Editing an antibody against a CsbD-like protein

The surface this antibody covers is a stretch of helix, the loop that follows it and the edges of neighbouring helices, with acidic and basic side chains set among a few hydrophobic ones. It belongs to a CsbD-like domain-containing protein from Roseobacteraceae.

Target sequence: MDQDRIEGNWTQIKGKLREIYGDLTDDDLEEARGEREQMIGRLQAKVGKDKDEVRRDVDNILSGY

Starting antibody Fv: VH: QVQLVQSGAEVKKPGSSVKVSCKASGGTSNSKSFSWVRQAPGQGLEWMGWINTYTGRTNYAQKFQGRVIITADESSNTAYMELNSLKSEDTAVYYCAKNTYITDSSTGIPLNIGLAIWGQGTMVTVSS VL: DIVLTQTPLSLPVSLGDQASISCRSSQSLVDSDGYTYLHWYLQKPGQSPKLLIYKASNRASGVPDRFSGSGSGTDFTLKISRVEAEDLGVYFCSQDLDSRSITFGAGTKLELK

The predicted pose of the binder on its target:
């Protein structure tokens, strides 16, 4: 999968995640950093939304990279 | 552009509670969050807290922790601020405000530009 | 909490003067993304605050170019090159570096001599 695309665009991906989950700090987002499935799981734990909703949010963001 | 319209002025007795509403209308906002800021007569601005209406998560300023409850109804684009155990020192104008994001064209990063949109304010007077 | 200290608290001016307002932060407002999380607001008499400058130095939409912001780290300045009557009011600096604690300076009242 596109682990390299996530790493190469992480600052932009963080910005888009912060736009949706604006109460997350930079530390929260760095703790969530990882491969797609790891990131989805870590974000879900931080925001408390359903995992399918978080997956949809992440996939929508990643589709632009 | 998004407009924020707040509920009307209130006169309250000490010990009671007040709940102020803030409805977002007139456009699409790229921010999911509402902040509440108050200003006592002749005084500065105090941030009270905020809610992300998409996640339901809240953050409150330490001064108001335990007395303020911020809620939202995503379906009506309305946020609410309830302040409990009112004292005369709580006499103030209460504002709702929203941040917004502008994408930096050179980097593609969405930037939070601070509280770009403010409601008209709601005067709450606490007196016996 | 991050404390913002504004000076002066009152700034009497004549129309046409240059005005300069200082905001000092108790800690750096630069995040790991390289941006500075300091904003300036103007509250005119009887009105809600309005965003004037974001991220230390960027003018918000519709703000005249006589307003400029500068500074980095902990020391910030707002300048008005030629004060007009519509510029009178109270100026607040604000930081949102920590999403759990947003704070404001005490304000600087720009008023006629």
């Amino acid at each position: 999968m596109d682990q390299d695309r996530i790493e190469g665009n992480w600052t932009q991906i963080k910005g888009k995640l912060r736009e949706i989950y604006g109460d997350l700090t930079d530390d929260d987002l760095e703790e969530a950093r990882g491969e797609r499935e790891q990131m989805i799981g870590r974000l879900q734990a931080k925001v408390g939304k359903d995992k399918d909703e978080v997956r949809r949010d992440v996939d929508n963001i990643l589709s632009g990279y | 552009q998004v407009q924020l319209v707040q509920s009307g002025a209130e006169v309250k007795k000490p010990g009671s509670s007040v709940k102020v509403s803030c409805k977002a209308s007139g456009g699409t906002s790229n921010s999911k969050s509402f902040s509440w800021v108050r200003q006592a007569p002749g005084q500065g601005l105090e941030w009270m807290g905020w809610i992300n209406t998409y996640t339901g998560r809240t953050n409150y300023a330490q001064k108001f922790q335990g007395r303020v409850i911020i809620t939202a109804d995503e379906s009506s684009n309305t946020a609410y601020m309830e302040l409990n155990s009112l004292k005369s020192e709580d006499t103030a104008v209460y504002y709702c405000a929203k941040n917004t994001y502008i994408t930096d064209s050179s980097t593609g990063i969405p930037l939070n530009i601070g509280l770009a949109i403010w409601g008209q304010g709601t005067m709450v007077t606490v007196s016996s | 909490d991050i404390v913002l200290t504004q000076t002066p608290l009152s700034l009497p001016v004549s129309l046409g003067d240059q005005a300069s307002i200082s905001c000092r932060s108790s800690q750096s407002l630069v995040d790991s993304d390289g941006y500075t999380y300091l904003h300036w607001y103007l509250q005119k008499p009887g009105q809600s605050p309005k965003l004037l400058i974001y991220k230390a130095s960027n003018r918000a939409s519709g703000v005249p170019d006589r307003f400029s912001g500068s500074g980095s780290g902990t020391d910030f300045t707002l300048k008005i090159s030629r004060v007009e009557a519509e510029d009178l009011g109270v100026y607040f600096c604000s930081q949102d570096l920590d999403s759990r604690s947003i704070t404001f300076g005490a304000g600087t009242k720009l008023e006629l001599k």

All structures and outcomes here come from computation rather than experiment. Numbering runs sequentially along each chain. Each design is made from, and compared with, the parent sequence, meaning the best one so far.

1. How do heavy-chain N59D and G108L with light-chain S99G rate for binding? Harmful, by prediction. In CDR-H2, Asp59 brings a negative charge close to target Asp23, while Gly99 in CDR-L3 loses serine's hydrogen bond to that residue's backbone. Leu108 in CDR-H3 finds no lasting partner. Either change near Asp23 could explain the decline.

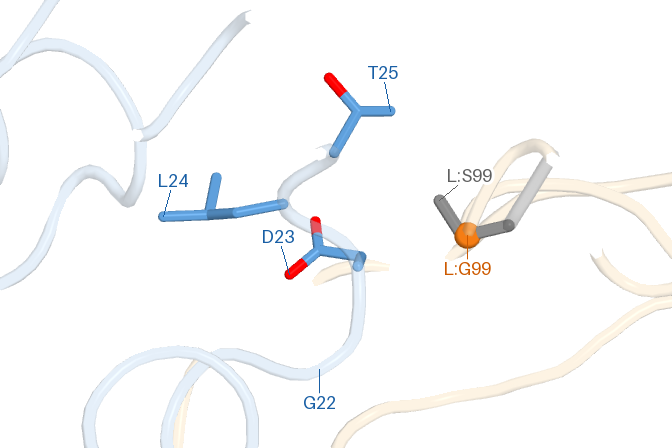
Light-chain S99G beside target Gly22, Asp23, Leu24 and Thr25, with old side chains gray, new ones orange and target residues blue. Only one of the repeated predictions is pictured each time, with dashes for its possible hydrogen bonds; the text counts only contacts that most of the models share.

2. With heavy-chain T107D and light-chain D31G and D33E, is binding more or less avid than the parent sequence's? About equal, as modelled. Heavy-chain residue 107 still bonds to target Gln12 through its backbone. In CDR-L1, Gly31 removes a negative charge near target Asp26, but Glu33 brings one close, perhaps cancelling the relief. Target Arg18 keeps its salt bridge but loses its hydrogen bond with light-chain Tyr37.

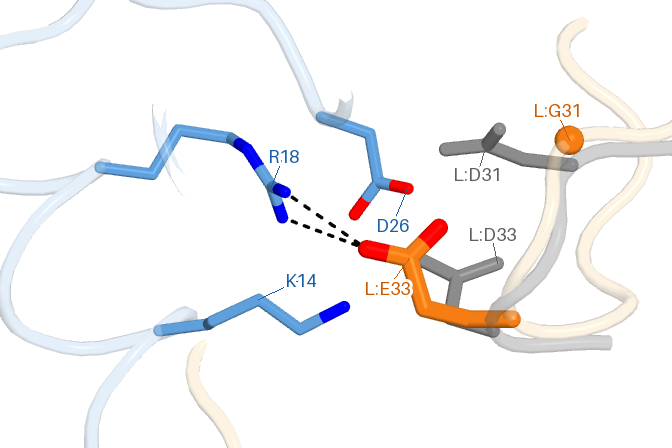
Light-chain D33E and D31G with target Lys14, Arg18 and Asp26.

3. Which way does binding move with heavy-chain N30K and Y101L and light-chain D33Q? Sharply downward, in the prediction. In the parent sequence, heavy-chain Tyr101 rests against target Glu19, heavy-chain Asn30 grazes it, and light-chain Asp33 pairs with target Arg18. Neutral glutamine cannot keep that salt bridge, but the design cannot be placed reliably on the target, so the cause stays open.

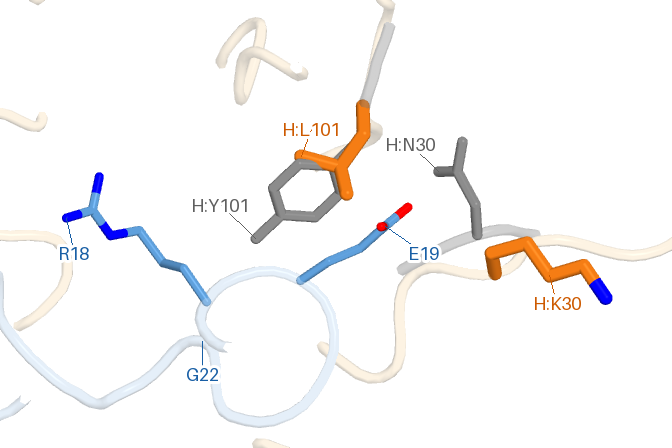
Heavy-chain Y101L and N30K, laid onto the parent sequence's pose, with target Arg18, Glu19 and Gly22.

4. True or false: heavy-chain Y101H and I109L with light-chain S99R change binding very little? False; predicted binding deteriorates greatly. The edits replace the ring against target Glu19, the isoleucine against target Thr11 and Gln12, and the serine bonded to the backbone of target Asp23. The new arrangement is too uncertain to show which change matters.

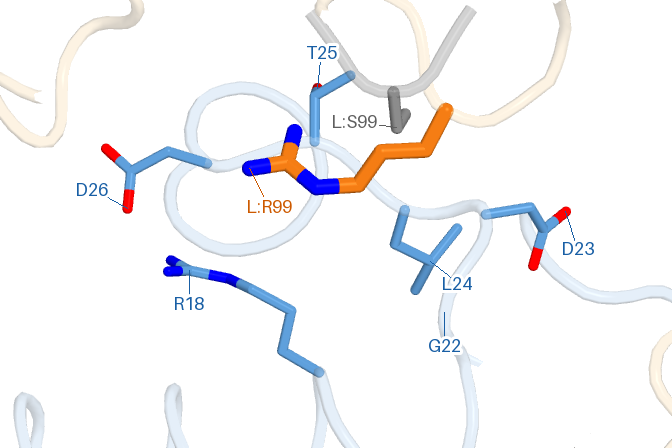
Light-chain S99R with target Arg18 and Gly22 through Asp26.

5. Is a design with heavy-chain N30H, N59D and G108Y worth synthesizing for tighter binding? No, it is predicted to bind far worse. The original residues only brush target Glu19, Asp23 and Gln12, respectively, and no dependable structure emerges for their replacements. Asp59 may again repel target Asp23, though that is an inference from design 1.

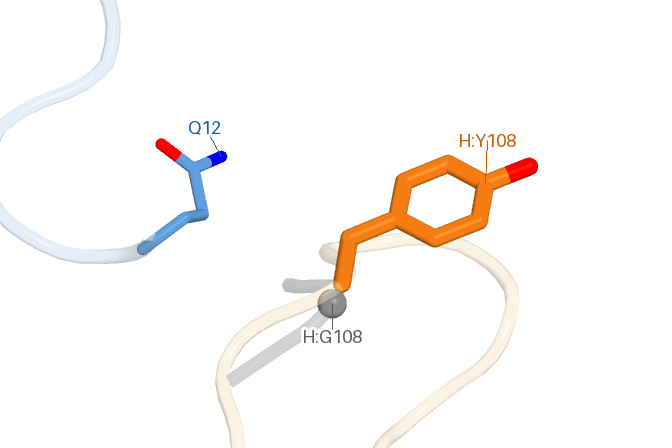
Heavy-chain G108Y with target Gln12.

6. How do heavy-chain Y101F and light-chain Y37F rate? Beneficial for predicted binding, and this design becomes the parent sequence. Each edit removes a hydroxyl. Phe101 in CDR-H3 now lies against target Arg18 as well as Glu19, plausibly suiting their hydrocarbon stems. Arg18 loses its hydrogen bond with light-chain residue 37 and its salt bridge with light-chain Asp33, while light-chain Ser32 gains a bond to target Lys14. Neither edit can be credited alone.

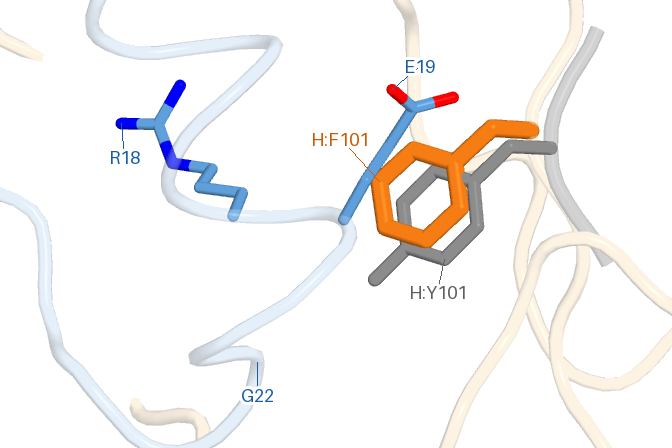
Heavy-chain Y101F with target Arg18, Glu19 and Gly22.

7. Do heavy-chain N52L and S105D with light-chain Y35F make binding more or less avid? Less avid, as computed. In CDR-H2, Leu52 trades asparagine's hydrogen bond to the backbone of target Ile20 for contact with Tyr21 and Gly22, and heavy-chain Lys32 leaves Ile20. Heavy-chain residue 105 still has no stable partner, and light-chain residue 35 still skims target Thr11. The contacts single out no culprit.

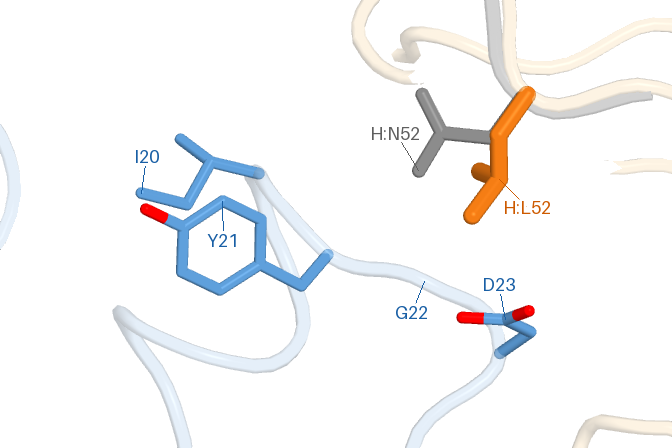
Heavy-chain N52L with target Ile20, Tyr21, Gly22 and Asp23.

8. Where does binding go with heavy-chain K32P, F101Y and I109T? Downward, by prediction. Pro32 in CDR-H1 loses most of lysine's contact with target Ile20. Tyr101 bonds to the backbone of target Arg18 instead of lying against the residue, and Thr109 offers target Thr11 and Gln12 a more polar surface. Reduced nonpolar contact may outweigh the added hydrogen bonding.

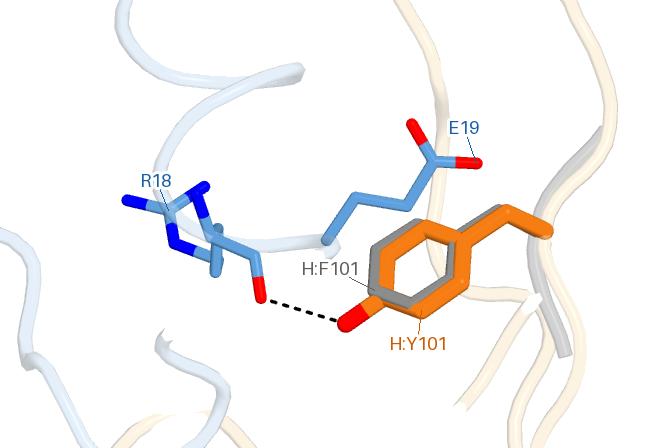
Heavy-chain F101Y with target Arg18 and Glu19.

9. True or false: heavy-chain S33N and I109V with light-chain S99P leave binding much as it is? False; modelled binding improves, and all three edits enter the parent sequence. Pro99 gives up serine's bond to the backbone of target Asp23 but sits against both Asp23 and Thr25, so its rigid ring may suit this loop. On the heavy chain, the smaller Val109 retains target Thr11 and Gln12, Asn33 just reaches target Gly22, and Asn59 gains a hydrogen bond to Asp23.

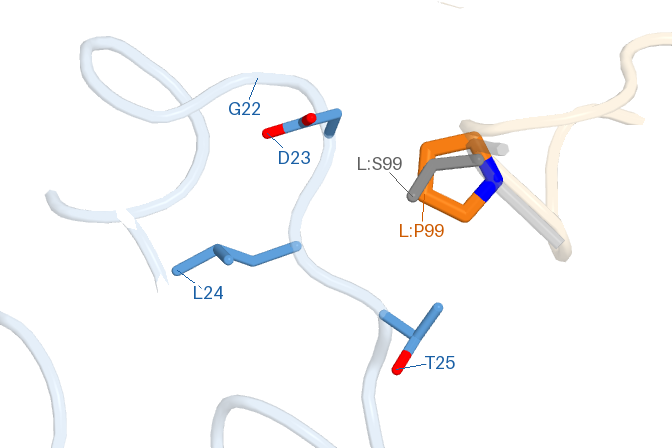
Light-chain S99P with target Gly22, Asp23, Leu24 and Thr25.

10. Are heavy-chain N33H and P110Y worth making for tighter binding? Probably not; predicted binding looks unchanged. His33 meets target Gly22 more fully. Tyr110 in CDR-H3 keeps proline's contacts with target Gly15 and Lys16, leaves Gln12 and hydrogen-bonds to Glu19. Heavy-chain Tyr54 meanwhile shifts from target Tyr21 to Ile20, and the exchanges appear to balance.

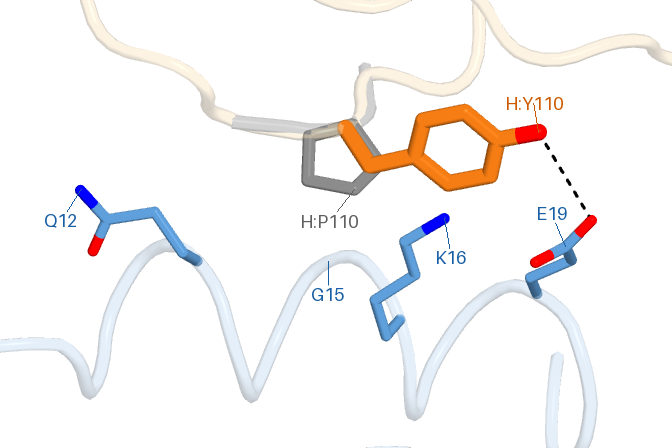
Heavy-chain P110Y with target Gln12, Gly15, Lys16 and Glu19.

11. How do heavy-chain V109I and light-chain F37W rate? Neutral for computed binding, so the parent sequence stays. Both side chains grow without finding new partners: Ile109 still meets target Thr11 and Gln12, and Trp37 covers target Arg18 as phenylalanine does in the parent sequence. Light-chain Asp31 loses a salt bridge to Arg18.

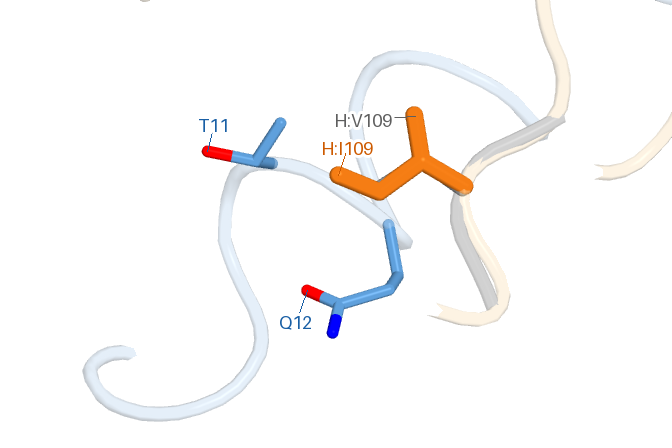
Heavy-chain V109I with target Thr11 and Gln12.

12. Does a design with heavy-chain S31R and R57K and light-chain P99A bind more or less avidly? Far less avidly, in the prediction. Arg31 loses serine's faint contact with target Glu19, and Ala99 lacks proline's rigidity and its contact with target Thr25. Yet Lys57 in CDR-H2 preserves the salt bridge to target Asp23 and also reaches target Val47 and the Lys46 backbone. The contacts do not explain so large a drop.

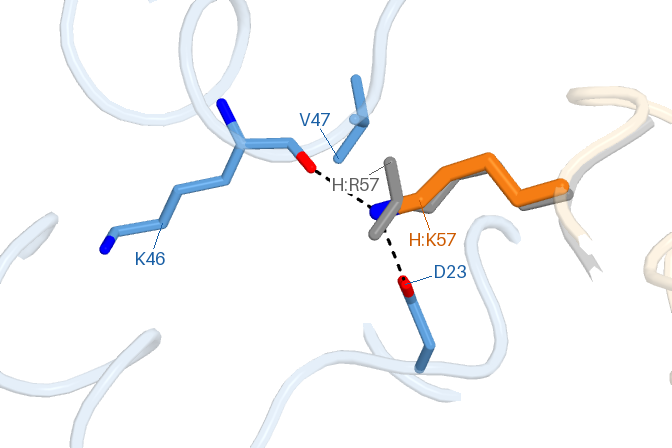
Heavy-chain R57K with target Asp23, Lys46 and Val47.

13. Which way do heavy-chain T55F, R57E and T107N move binding? Downward, as modelled. Glu57 turns a salt bridge with target Asp23 into a meeting of negative charges, a plausible cause, and heavy-chain Asn59 loses its bond there too. Phe55 keeps target Tyr21 and adds Lys49, but heavy-chain Tyr54 loses both. Asn107 retains the backbone bond to target Gln12.

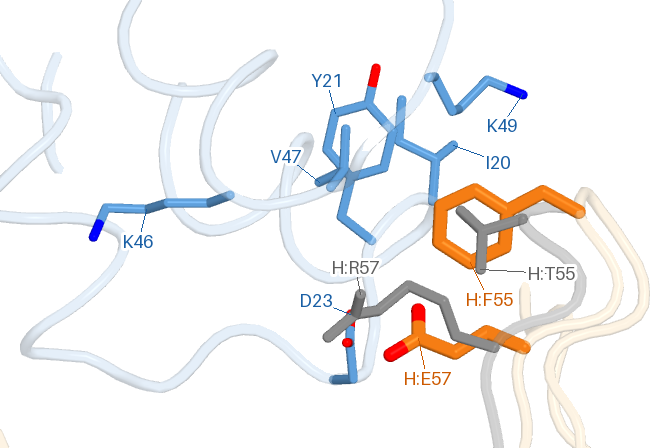
Heavy-chain T55F and R57E with target Ile20, Tyr21, Asp23, Lys46, Val47 and Lys49.

14. True or false: heavy-chain N52L with light-chain F37W and L97F makes little difference? False; predicted binding improves, giving a new parent sequence. Leu52 exchanges the bond to target Ile20's backbone for contact with Tyr21, Trp37 stays against target Arg18, and Phe97 in CDR-L3 makes no lasting contact. Since N52L and F37W appear in earlier designs that bring no gain, an indirect effect of Phe97, or the combination, may be responsible.

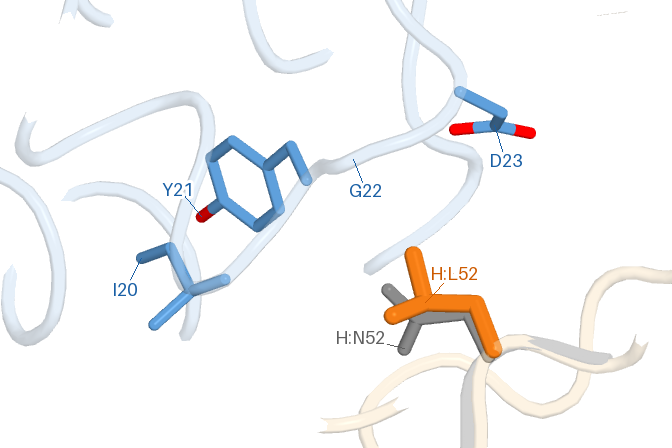
Heavy-chain N52L beside target Ile20 through Asp23.

15. Is a design with heavy-chain F101Y and G108Y and light-chain Y35R worth synthesizing? No, it is expected to bind worse. As in design 8, Tyr101 swaps close contact with target Arg18 for a bond to its backbone, suggesting that the hydroxyl is a poor trade. Tyr108 only grazes target Gln12 despite its bulk, and Arg35 loses tyrosine's slight contact with target Thr11.

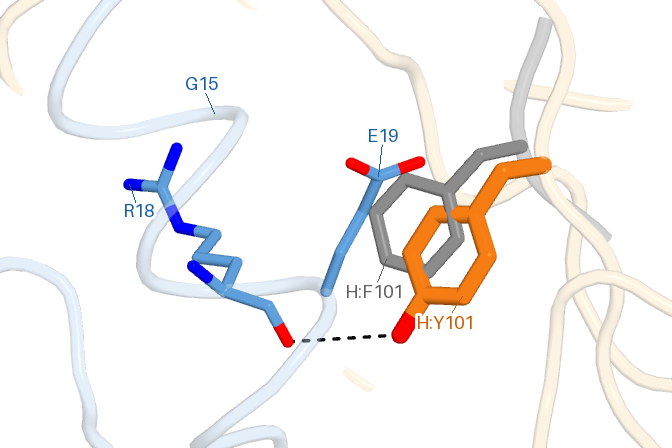
Heavy-chain F101Y with target Gly15, Arg18 and Glu19.

16. How do heavy-chain F101S and V109L rate? Very harmful to predicted binding. Ser101 hydrogen-bonds to target Glu19 but no longer covers Arg18. Leu109 keeps target Thr11 and Gln12, while nearby heavy-chain Thr107 loses its backbone bond to Gln12. The missing ring may be costly, and leucine's different branching may also disturb CDR-H3.

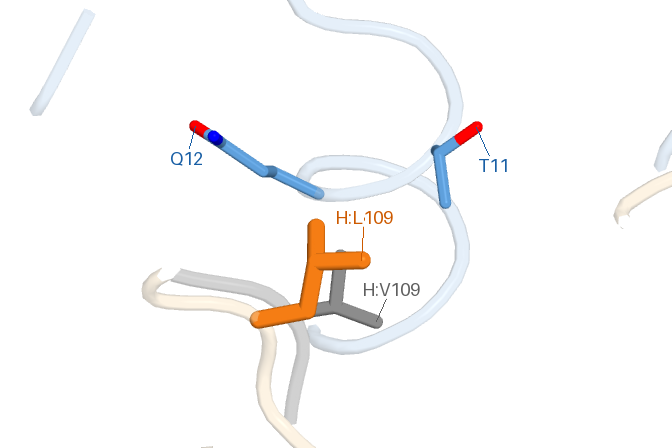
Heavy-chain V109L with target Thr11 and Gln12.

17. With heavy-chain L52N and V109I and light-chain Y35F, is binding more or less avid? About equally avid, as computed, and the parent sequence stays. Asn52 leaves target Tyr21 and recovers the bond to Ile20's backbone, suggesting that either interaction serves. Ile109 still lies against target Thr11 and Gln12, and Phe35, like tyrosine, only brushes Thr11.

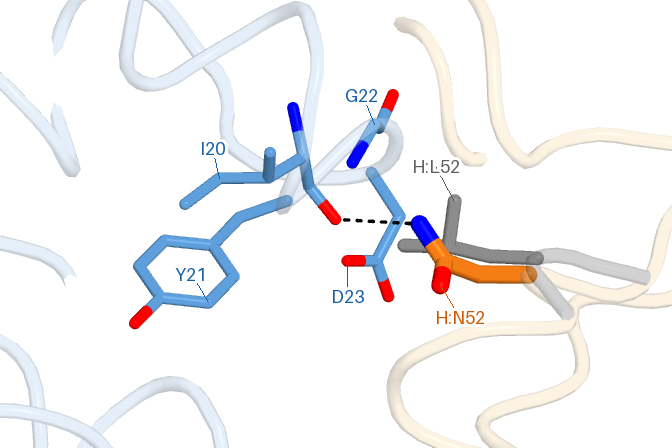
Heavy-chain L52N with target Ile20, Tyr21, Gly22 and Asp23.

The best overall is design 14, which has a confidently modelled interface and is predicted to bind far better than the start. It carries heavy-chain S33N, N52L, Y101F and I109V, and light-chain Y37W, L97F and S99P.

Final sequence: VH: QVQLVQSGAEVKKPGSSVKVSCKASGGTSNSKNFSWVRQAPGQGLEWMGWILTYTGRTNYAQKFQGRVIITADESSNTAYMELNSLKSEDTAVYYCAKNTFITDSSTGVPLNIGLAIWGQGTMVTVSS VL: DIVLTQTPLSLPVSLGDQASISCRSSQSLVDSDGYTWLHWYLQKPGQSPKLLIYKASNRASGVPDRFSGSGSGTDFTLKISRVEAEDLGVYFCSQDFDPRSITFGAGTKLELK

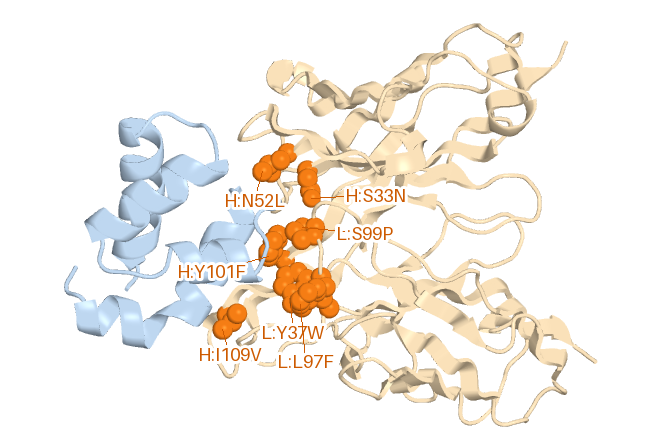
The final complex, with the target pale blue, the binder pale orange and side chains that differ from the start as orange spheres.

What does this target want from a binder? No edit is tested alone, so its preferences are inferred. Along the helix, the predictions favor phenylalanine at heavy-chain 101 against target Arg18 and Glu19, with phenylalanine or tryptophan at light-chain 37 also covering Arg18. They favor valine or isoleucine at heavy-chain 109 against target Thr11 and Gln12, beside the backbone bond from heavy-chain 107.

At the target's loop, they favor heavy-chain Arg57 and Asn59 as charged and polar partners for Asp23, and light-chain Pro99 against Asp23 and Thr25. Heavy-chain Trp50 and Tyr54 and light-chain Ser32 and Arg100 also carry the interface, though no design edits them.

The predictions disfavor acidic side chains near target Asp23, and smaller or more polar replacements for heavy-chain Phe101. Designs with added bulk at heavy-chain 108 or leucine at heavy-chain 109 also fare poorly. On this surface, a new hydrogen bond does not appear to repay the loss of an aromatic ring's contact with target Arg18.